The target is a DUF4926 domain-containing protein from Verrucomicrobiota: MIEDLACVRLKRSIAPYPIPVGTTGAVVMVYDADPPGYEVEFFDNEGQTIQDPQTRQFTFTLMEEDLEVIP

The starting binder is a nanobody, numbered sequentially along its chain: QVQLQESGGGLVQPGGSLRLSCAASGSSGIHQVAGWYRQTPGNQRELVATILSSGTTFYADSLKGRFTISRENAENTVYLQMNSLKPEDTAIYYCKYVVFNSGLEFESYWGQGTQVTVSS

Predicted starting complex, target first:
């Protein structure tokens, strides 16, 4: 289980999201579900929030297997 | 390199209000994510609220609109407005920042904590 405000890296492509594998971010919310869901904000190489161009959302709902925790 | 200083805690009567502040120093400021946690004796820290660099906020379900997180980017400060305080809100409140450093690395930092006591 990943803690809220953990630093993470995307480890596999998640369609339809245009986020490259290896992109870093932070877990901003952990949903109390089974299995748990994670709301993640990703950042570009300049540290700016990556926005989904279609939905205009600033976060992405992901599962634990989509994420690598950065120690 | 980043240091966080919480302030604004104290003793307040039930139904009262407090505004906590978390000021960051020692870096390029707050560009990413911040959150407030609280901890009671014998328990792990629990998330209270988070605020994203975009200004989007998230709250723990148990708070249901009594607390508001906000940020002031010009002063690298994150606030927690706490209203309608109850004795069960008594805890040490900590802020946590996730900061993007040049070199494509994220680091997280904790503050030292500020005590909030709600008692008649």
């Amino acid at each position: 289980m990943i803690e809220d405000l953990a630093c993470v890296r995307l480890k596999r492509s998640i369609a339809p999201y245009p986020i490259p594998v290896g992109t870093t971010g932070a877990v901003v919310m952990v949903y109390d579900a089974d299995p748990p869901g994670y709301e993640v904000e990703f950042f570009d190489n300049e540290g700016q929030t990556i926005q989904d161009p279609q939905t205009r959302q600033f976060t992405f709902t992901l599962m634990e297997e989509d994420l690598e925790v950065i120690p | 390199q980043v240091q966080l200083q919480e302030s604004g805690g104290g003793l307040v009567q039930p139904g009262g209000s407090l505004r906590l502040s978390c000021a960051a120093s020692g870096s390029s400021g707050i560009h990413q994510v911040a959150g407030w946690y609280r901890q009671t004796p014998g328990n792990q820290r629990e998330l209270v609220a988070t605020i994203l660099s975009s200004g989007t906020t998230f709250y723990a379900d148990s708070l249901k609109g009594r607390f508001t997180i906000s940020r002031e980017n010009a002063e690298n400060t994150v606030y927690l407005q706490m209203n309608s305080l109850k004795p069960e809100d008594t805890a040490i409140y900590y802020c946590k920042y996730v900061v993007f450093n040049s070199g494509l690395e994220f680091e997280s930092y904790w503050g030292q904590g500020t005590q909030v006591t709600v008692s008649s």

On the target, the site spans strands carrying Leu5, Cys7, Thr24, Gly25, Ala26, Val28, Met29, Tyr31, Glu39, Glu41 and Phe43, with loops adding Asp4, Asp44 through Gln48, Phe58 and Thr59. Every structure and outcome here is computed, and none is measured. Each candidate is built on the best binder so far, the reference, and compared with it. The initial reference is the starting nanobody, which has no reliable modelled position on the target.

The candidate with isoleucine in place of Val33, in CDR1, is predicted to bind neither better nor worse than the reference. Ile33 settles against the target's Val28 and Phe43, but this plausible hydrophobic contact brings no advantage, and valine stays.

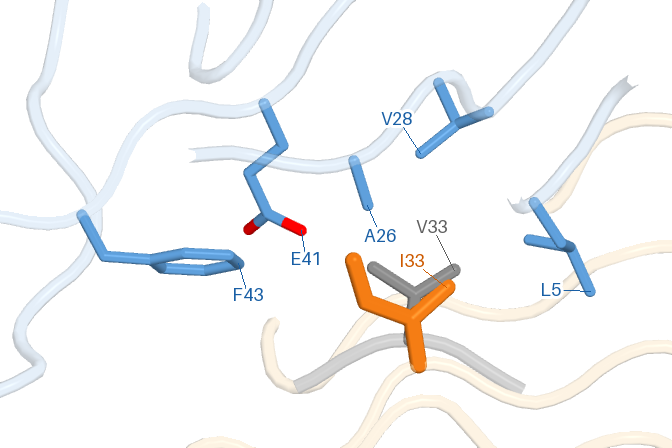
Isoleucine (orange) in place of Val33 (gray), with target residues in blue, including Val28 and Phe43. Dashes in these pictures mark polar contacts in a single prediction; some don't hold up in repeat predictions, and the text doesn't count them.

According to the structural model, asparagine in place of Leu52, alanine in place of Ser54 and leucine in place of Phe58 together decrease binding. These CDR2 mutations remove nonpolar surface, a hydroxyl and an aromatic ring. Neither binder docks convincingly, so contacts cannot explain the loss.

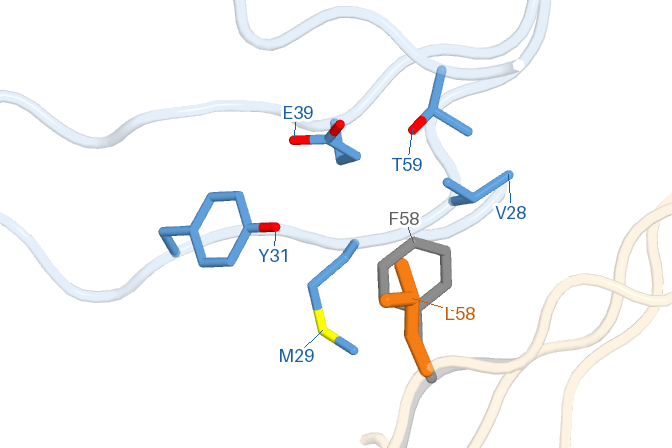
Leucine in place of the binder's Phe58, with target Val28, Met29 and Glu39.

With valine in place of Gly35, valine in place of Phe58 and leucine in place of Lys96, the binder is expected to hold the target less firmly. Each CDR receives a branched aliphatic side chain, yet no clear binding position emerges, and the reference stands.

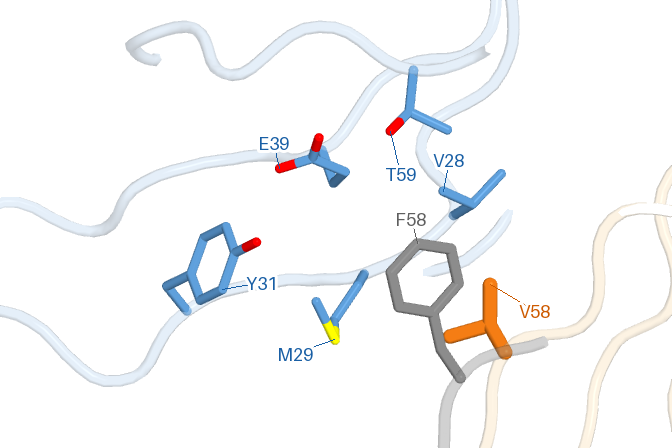
Valine in place of the binder's Phe58, with target Val28, Met29 and Tyr31.

On its own, leucine in place of Lys96 also looks worse than the reference in the prediction. Trading this CDR3 amine for hydrocarbon may remove a useful polar group, although there is no dependable complex to confirm it.

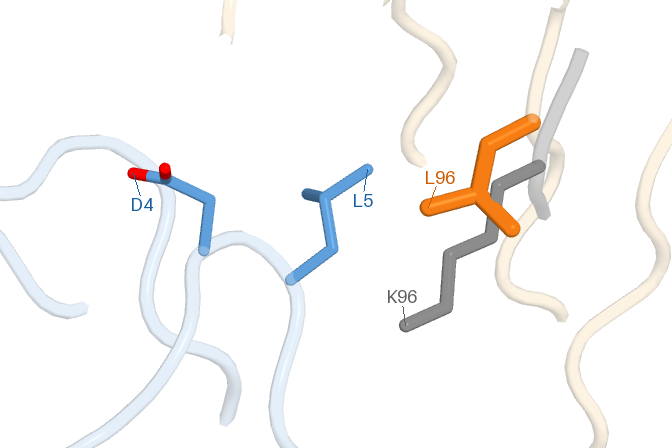
Leucine in place of Lys96, with target Asp4 and Leu5.

In the model, tryptophan in place of Thr50 weakens binding. A small CDR2 side chain becomes the largest available, so crowding is a reasonable guess, but the binder's placement remains uncertain. Threonine stays.

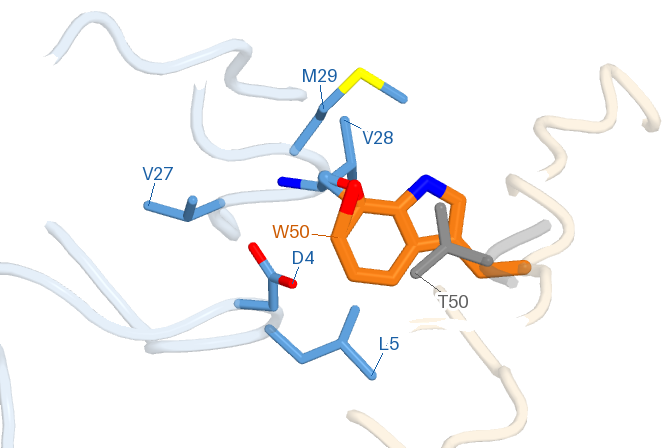
Tryptophan in place of Thr50, with target Leu5, Val28 and Met29.

With alanine in place of Val33, valine in place of Phe58 and isoleucine in place of Tyr59, the binder's predicted hold is looser. All three side chains shrink, across CDR1 and CDR2, which may cost packing surface. No trustworthy contacts show which matters.

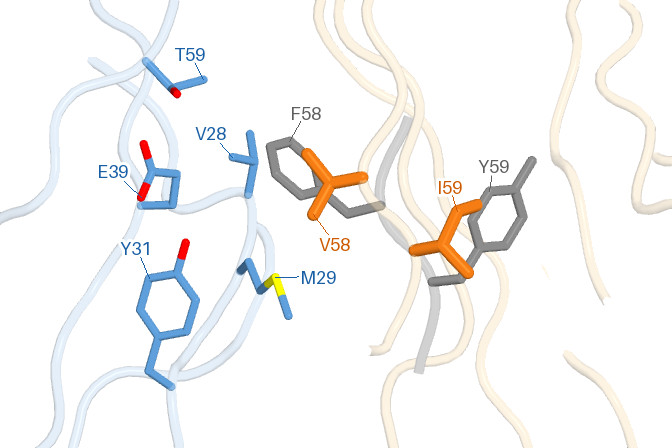
Valine in place of the binder's Phe58 and isoleucine in place of Tyr59, with target Val28, Met29 and Glu39.

The candidate with aspartate in place of His31 and tyrosine in place of Phe58 is computed to be a poorer binder. CDR1 gains a negative charge and CDR2 a hydroxyl. The complex is still unresolved, leaving the cause open, and the starting nanobody remains the reference.

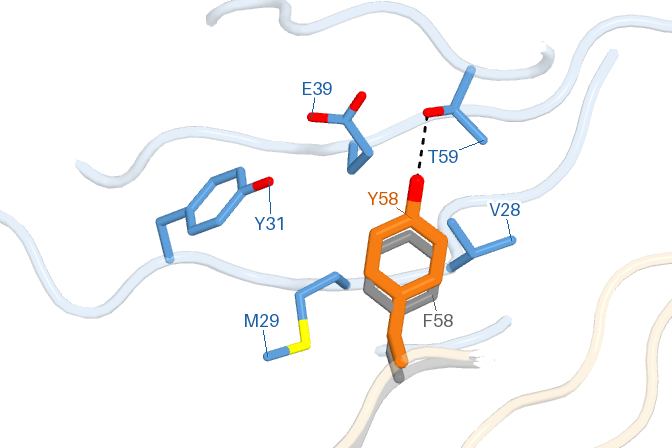
Tyrosine in place of the binder's Phe58, with target Met29, Glu39 and Thr59.

Glutamate in place of Phe100, glutamate in place of Leu104 and methionine in place of Glu107 reduce modelled binding. CDR3 becomes more negative overall, which may suit this acidic target poorly, though no settled interface is available to check.

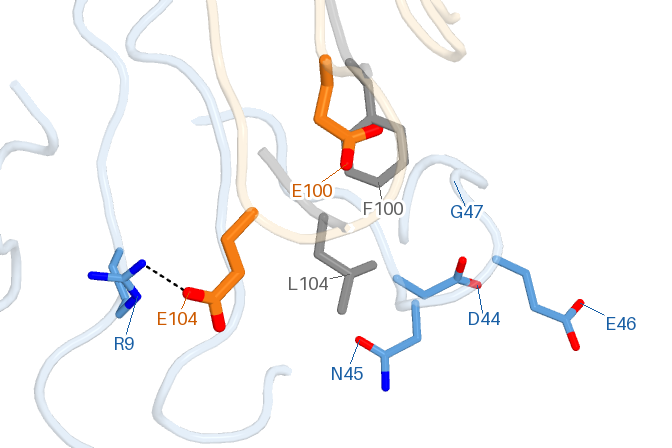
Glutamate in place of both Phe100 and Leu104, with target Arg9, Asp44, Asn45 and Glu46.

With leucine in place of Phe106 and arginine in place of Glu107, the binder is predicted to hold the target more firmly. It now takes a definite position. In CDR3, Leu106 nestles against the target's Cys7, Thr24, Gly25 and Phe43, while Arg107 only grazes Cys7. Leucine may fit that patch better than a rigid ring, and the charge reversal may complement the acidic target, but their effects cannot be separated. This candidate becomes the reference.

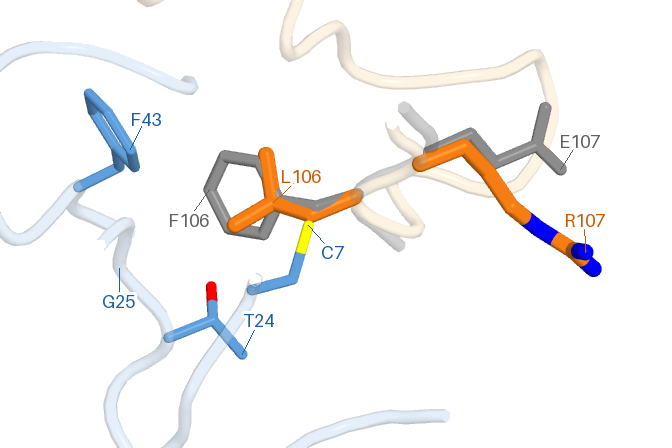
Leucine in place of Phe106 and arginine in place of Glu107, with target Cys7, Thr24, Gly25 and Phe43.

The candidate with valine in place of Tyr59, tyrosine in place of Leu104 and tryptophan in place of Leu106 looks like a worse binder in the model. Previously, Tyr59 and Leu104 merely brushed the target's Met29 and Asn45, respectively, while Leu106 was well seated. Now the whole arrangement becomes uncertain. Excess bulk at 106 is a likely but unproven cause, and none of the three is kept.

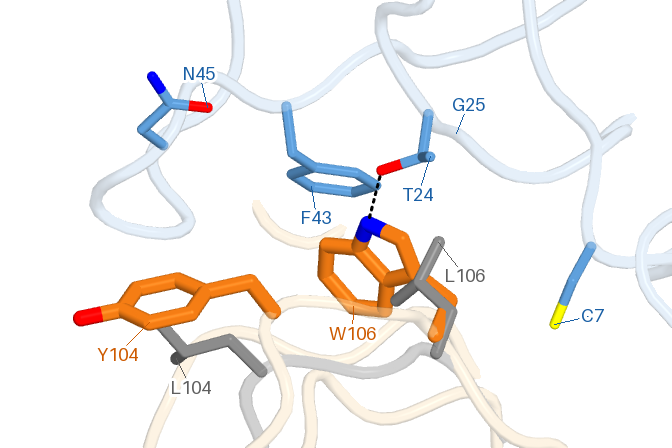
Tryptophan in place of Leu106 and tyrosine in place of Leu104, with target Cys7, Phe43 and Asn45.

According to the model, tryptophan in place of Phe100 leaves binding about unchanged. Both rings lie against the target's Phe43 and Gly47. Tryptophan also reaches Asn45, and the binder's Gln32 gains a hydrogen bond to the Gly47 backbone. Additional contacts need not make a better design, and the reference keeps phenylalanine.

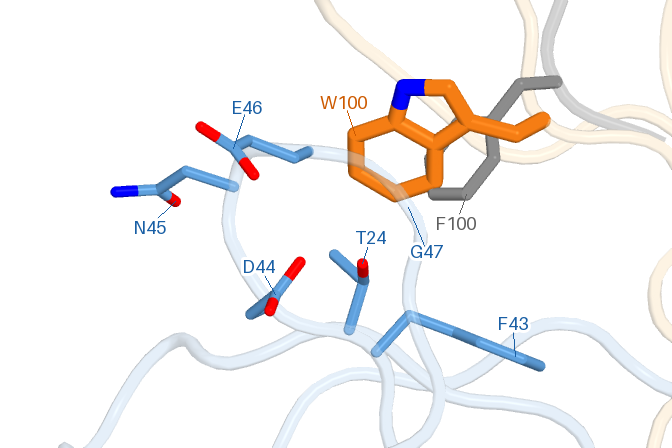
Tryptophan in place of Phe100, with target Phe43, Asn45 and Gly47.

With leucine in place of Gln32, proline in place of Gly35 and phenylalanine in place of Leu52, the expected hold is far weaker. In the reference, Gln32 rests on target Phe43, Gly35 skims target Leu5, and Leu52 meets target Val28 and Glu41. The candidate no longer docks reliably and is discarded. Proline could distort the backbone, or phenylalanine could crowd the interface.

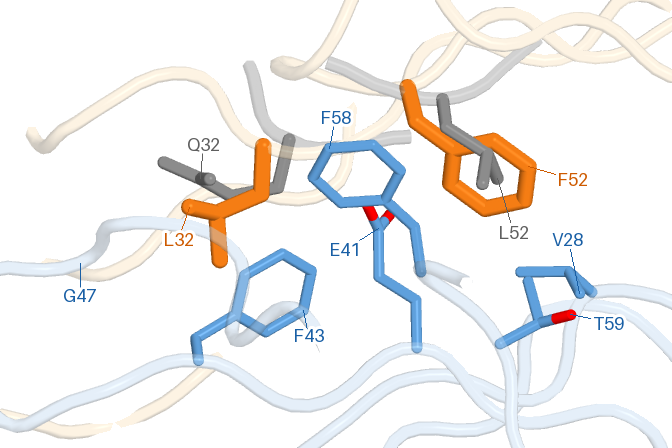
Phenylalanine in place of Leu52 and leucine in place of Gln32, with target Val28, Glu41 and Phe43.

The candidate with isoleucine in place of Val98, tryptophan in place of Phe100 and proline in place of Ser108, all in CDR3, is predicted to be a better binder. Ile98 keeps valine's contacts with target Leu5 and Ala26 and adds Cys7. Trp100 lies along target Asn45, Glu46 and Gly47, giving up Phe43. Pro108 grazes Cys7, where serine brushed Leu5 as well. Elsewhere, the binder's Gln32 gains a hydrogen bond to the target's Gly47 backbone and framework Leu47 meets target Met29, while Ser53 loses hydrogen bonds to target Glu41 and Thr49. Since tryptophan alone was neutral, fuller packing at 98, a stiffer loop or the combination may be responsible. All three enter the reference.

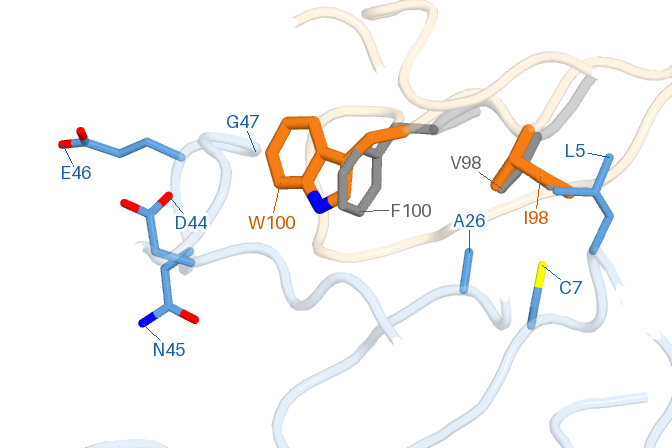
Tryptophan in place of Phe100 and isoleucine in place of Val98, with target Leu5, Cys7, Ala26 and Asn45.

Isoleucine in place of Val33, together with serine in place of Pro108, decreases computed binding. Residue 33 keeps target Val28 but exchanges Leu5 for Glu41 and Phe43, and Ser108 makes no lasting contact. The binder's Trp100 picks up target Phe43, while its Thr50 loses Leu5. Poorer coverage of Leu5 or a looser CDR3 could explain the decline, and both mutations are dropped.

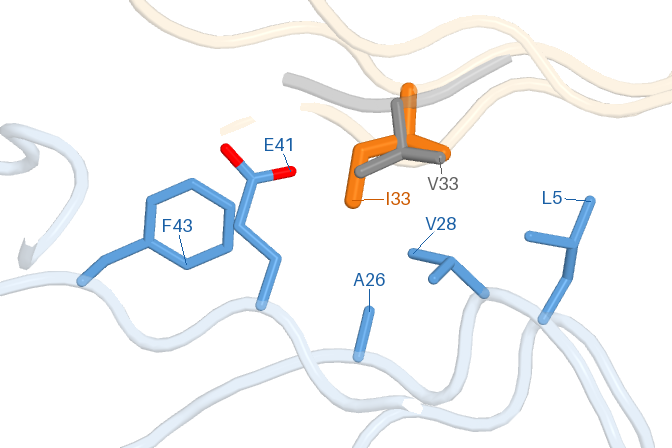
Isoleucine in place of Val33, with target Leu5, Val28, Glu41 and Phe43.

With arginine in place of Ser53, in CDR2, the binder is predicted to hold the target far more firmly. Direct contacts do not explain this: serine lightly touched target Thr49, and arginine has no consistent partner. Longer-range attraction to the negatively charged target is one possibility. Arg53 joins the reference.

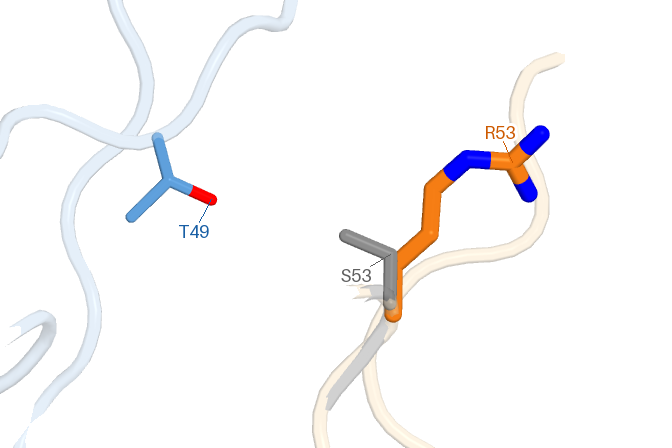
Arginine in place of Ser53, with target Thr49.

The candidate with tyrosine in place of both Thr50 and Phe58 looks far worse in the prediction. In the reference, Thr50 fits against target Leu5 and Val28 and hydrogen-bonds to the Val28 backbone, while the binder's Phe58 covers target Val28, Met29, Glu39 and Thr59. With the tyrosines, no dependable complex remains. The earlier tryptophan result suggests that position 50 has little room for a ring, though the new hydroxyl at 58 may contribute.

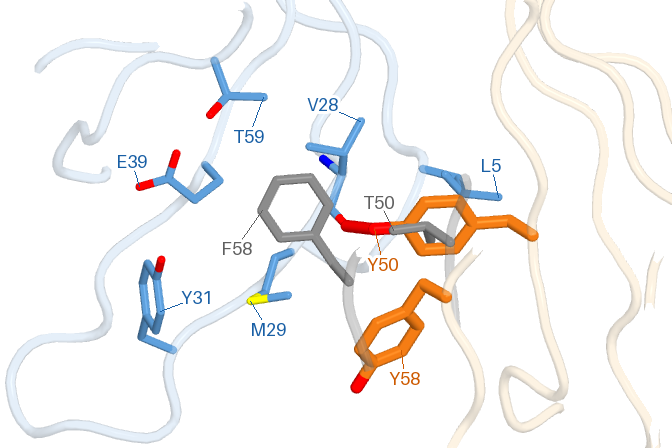
Tyrosine in place of the binder's Thr50 and Phe58, with target Leu5, Val28, Met29 and Glu39.

The best design overall carries Arg53, Ile98, Trp100, Leu106, Arg107 and Pro108, and is predicted to bind far better than the starting nanobody: QVQLQESGGGLVQPGGSLRLSCAASGSSGIHQVAGWYRQTPGNQRELVATILRSGTTFYADSLKGRFTISRENAENTVYLQMNSLKPEDTAIYYCKYIVWNSGLELRPYWGQGTQVTVSS

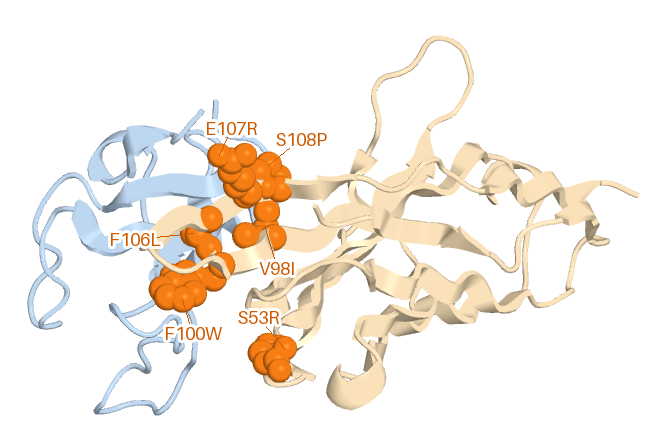
The whole final complex, with the target pale blue, the binder pale orange and side chains that differ from the start as orange spheres.

For this target, the predictions favor closely fitted hydrophobic side chains over the strands. The binder's Val33, Leu52, Ile98 and Leu106 supply aliphatic packing around target Leu5, Cys7, Val28 and Phe43, and its Phe58 lays a ring across Val28 and Met29. Its Trp100 and Leu104 meet the target loop around Asn45. Hydrogen-bonding side chains anchor the target's backbone: binder Gln32 to Gly47, framework Tyr37 to Asp4, Thr50 to Val28 and Lys96 to Leu5.

The predictions also favor positive charge, most clearly arginine at 53 and possibly at 107. They argue against a large ring at 50 and against leucine at 96. With less certainty, because those mutations came in groups, they discourage aromatics at 106, added acidic residues, proline at 35 and replacing the binder's Phe58.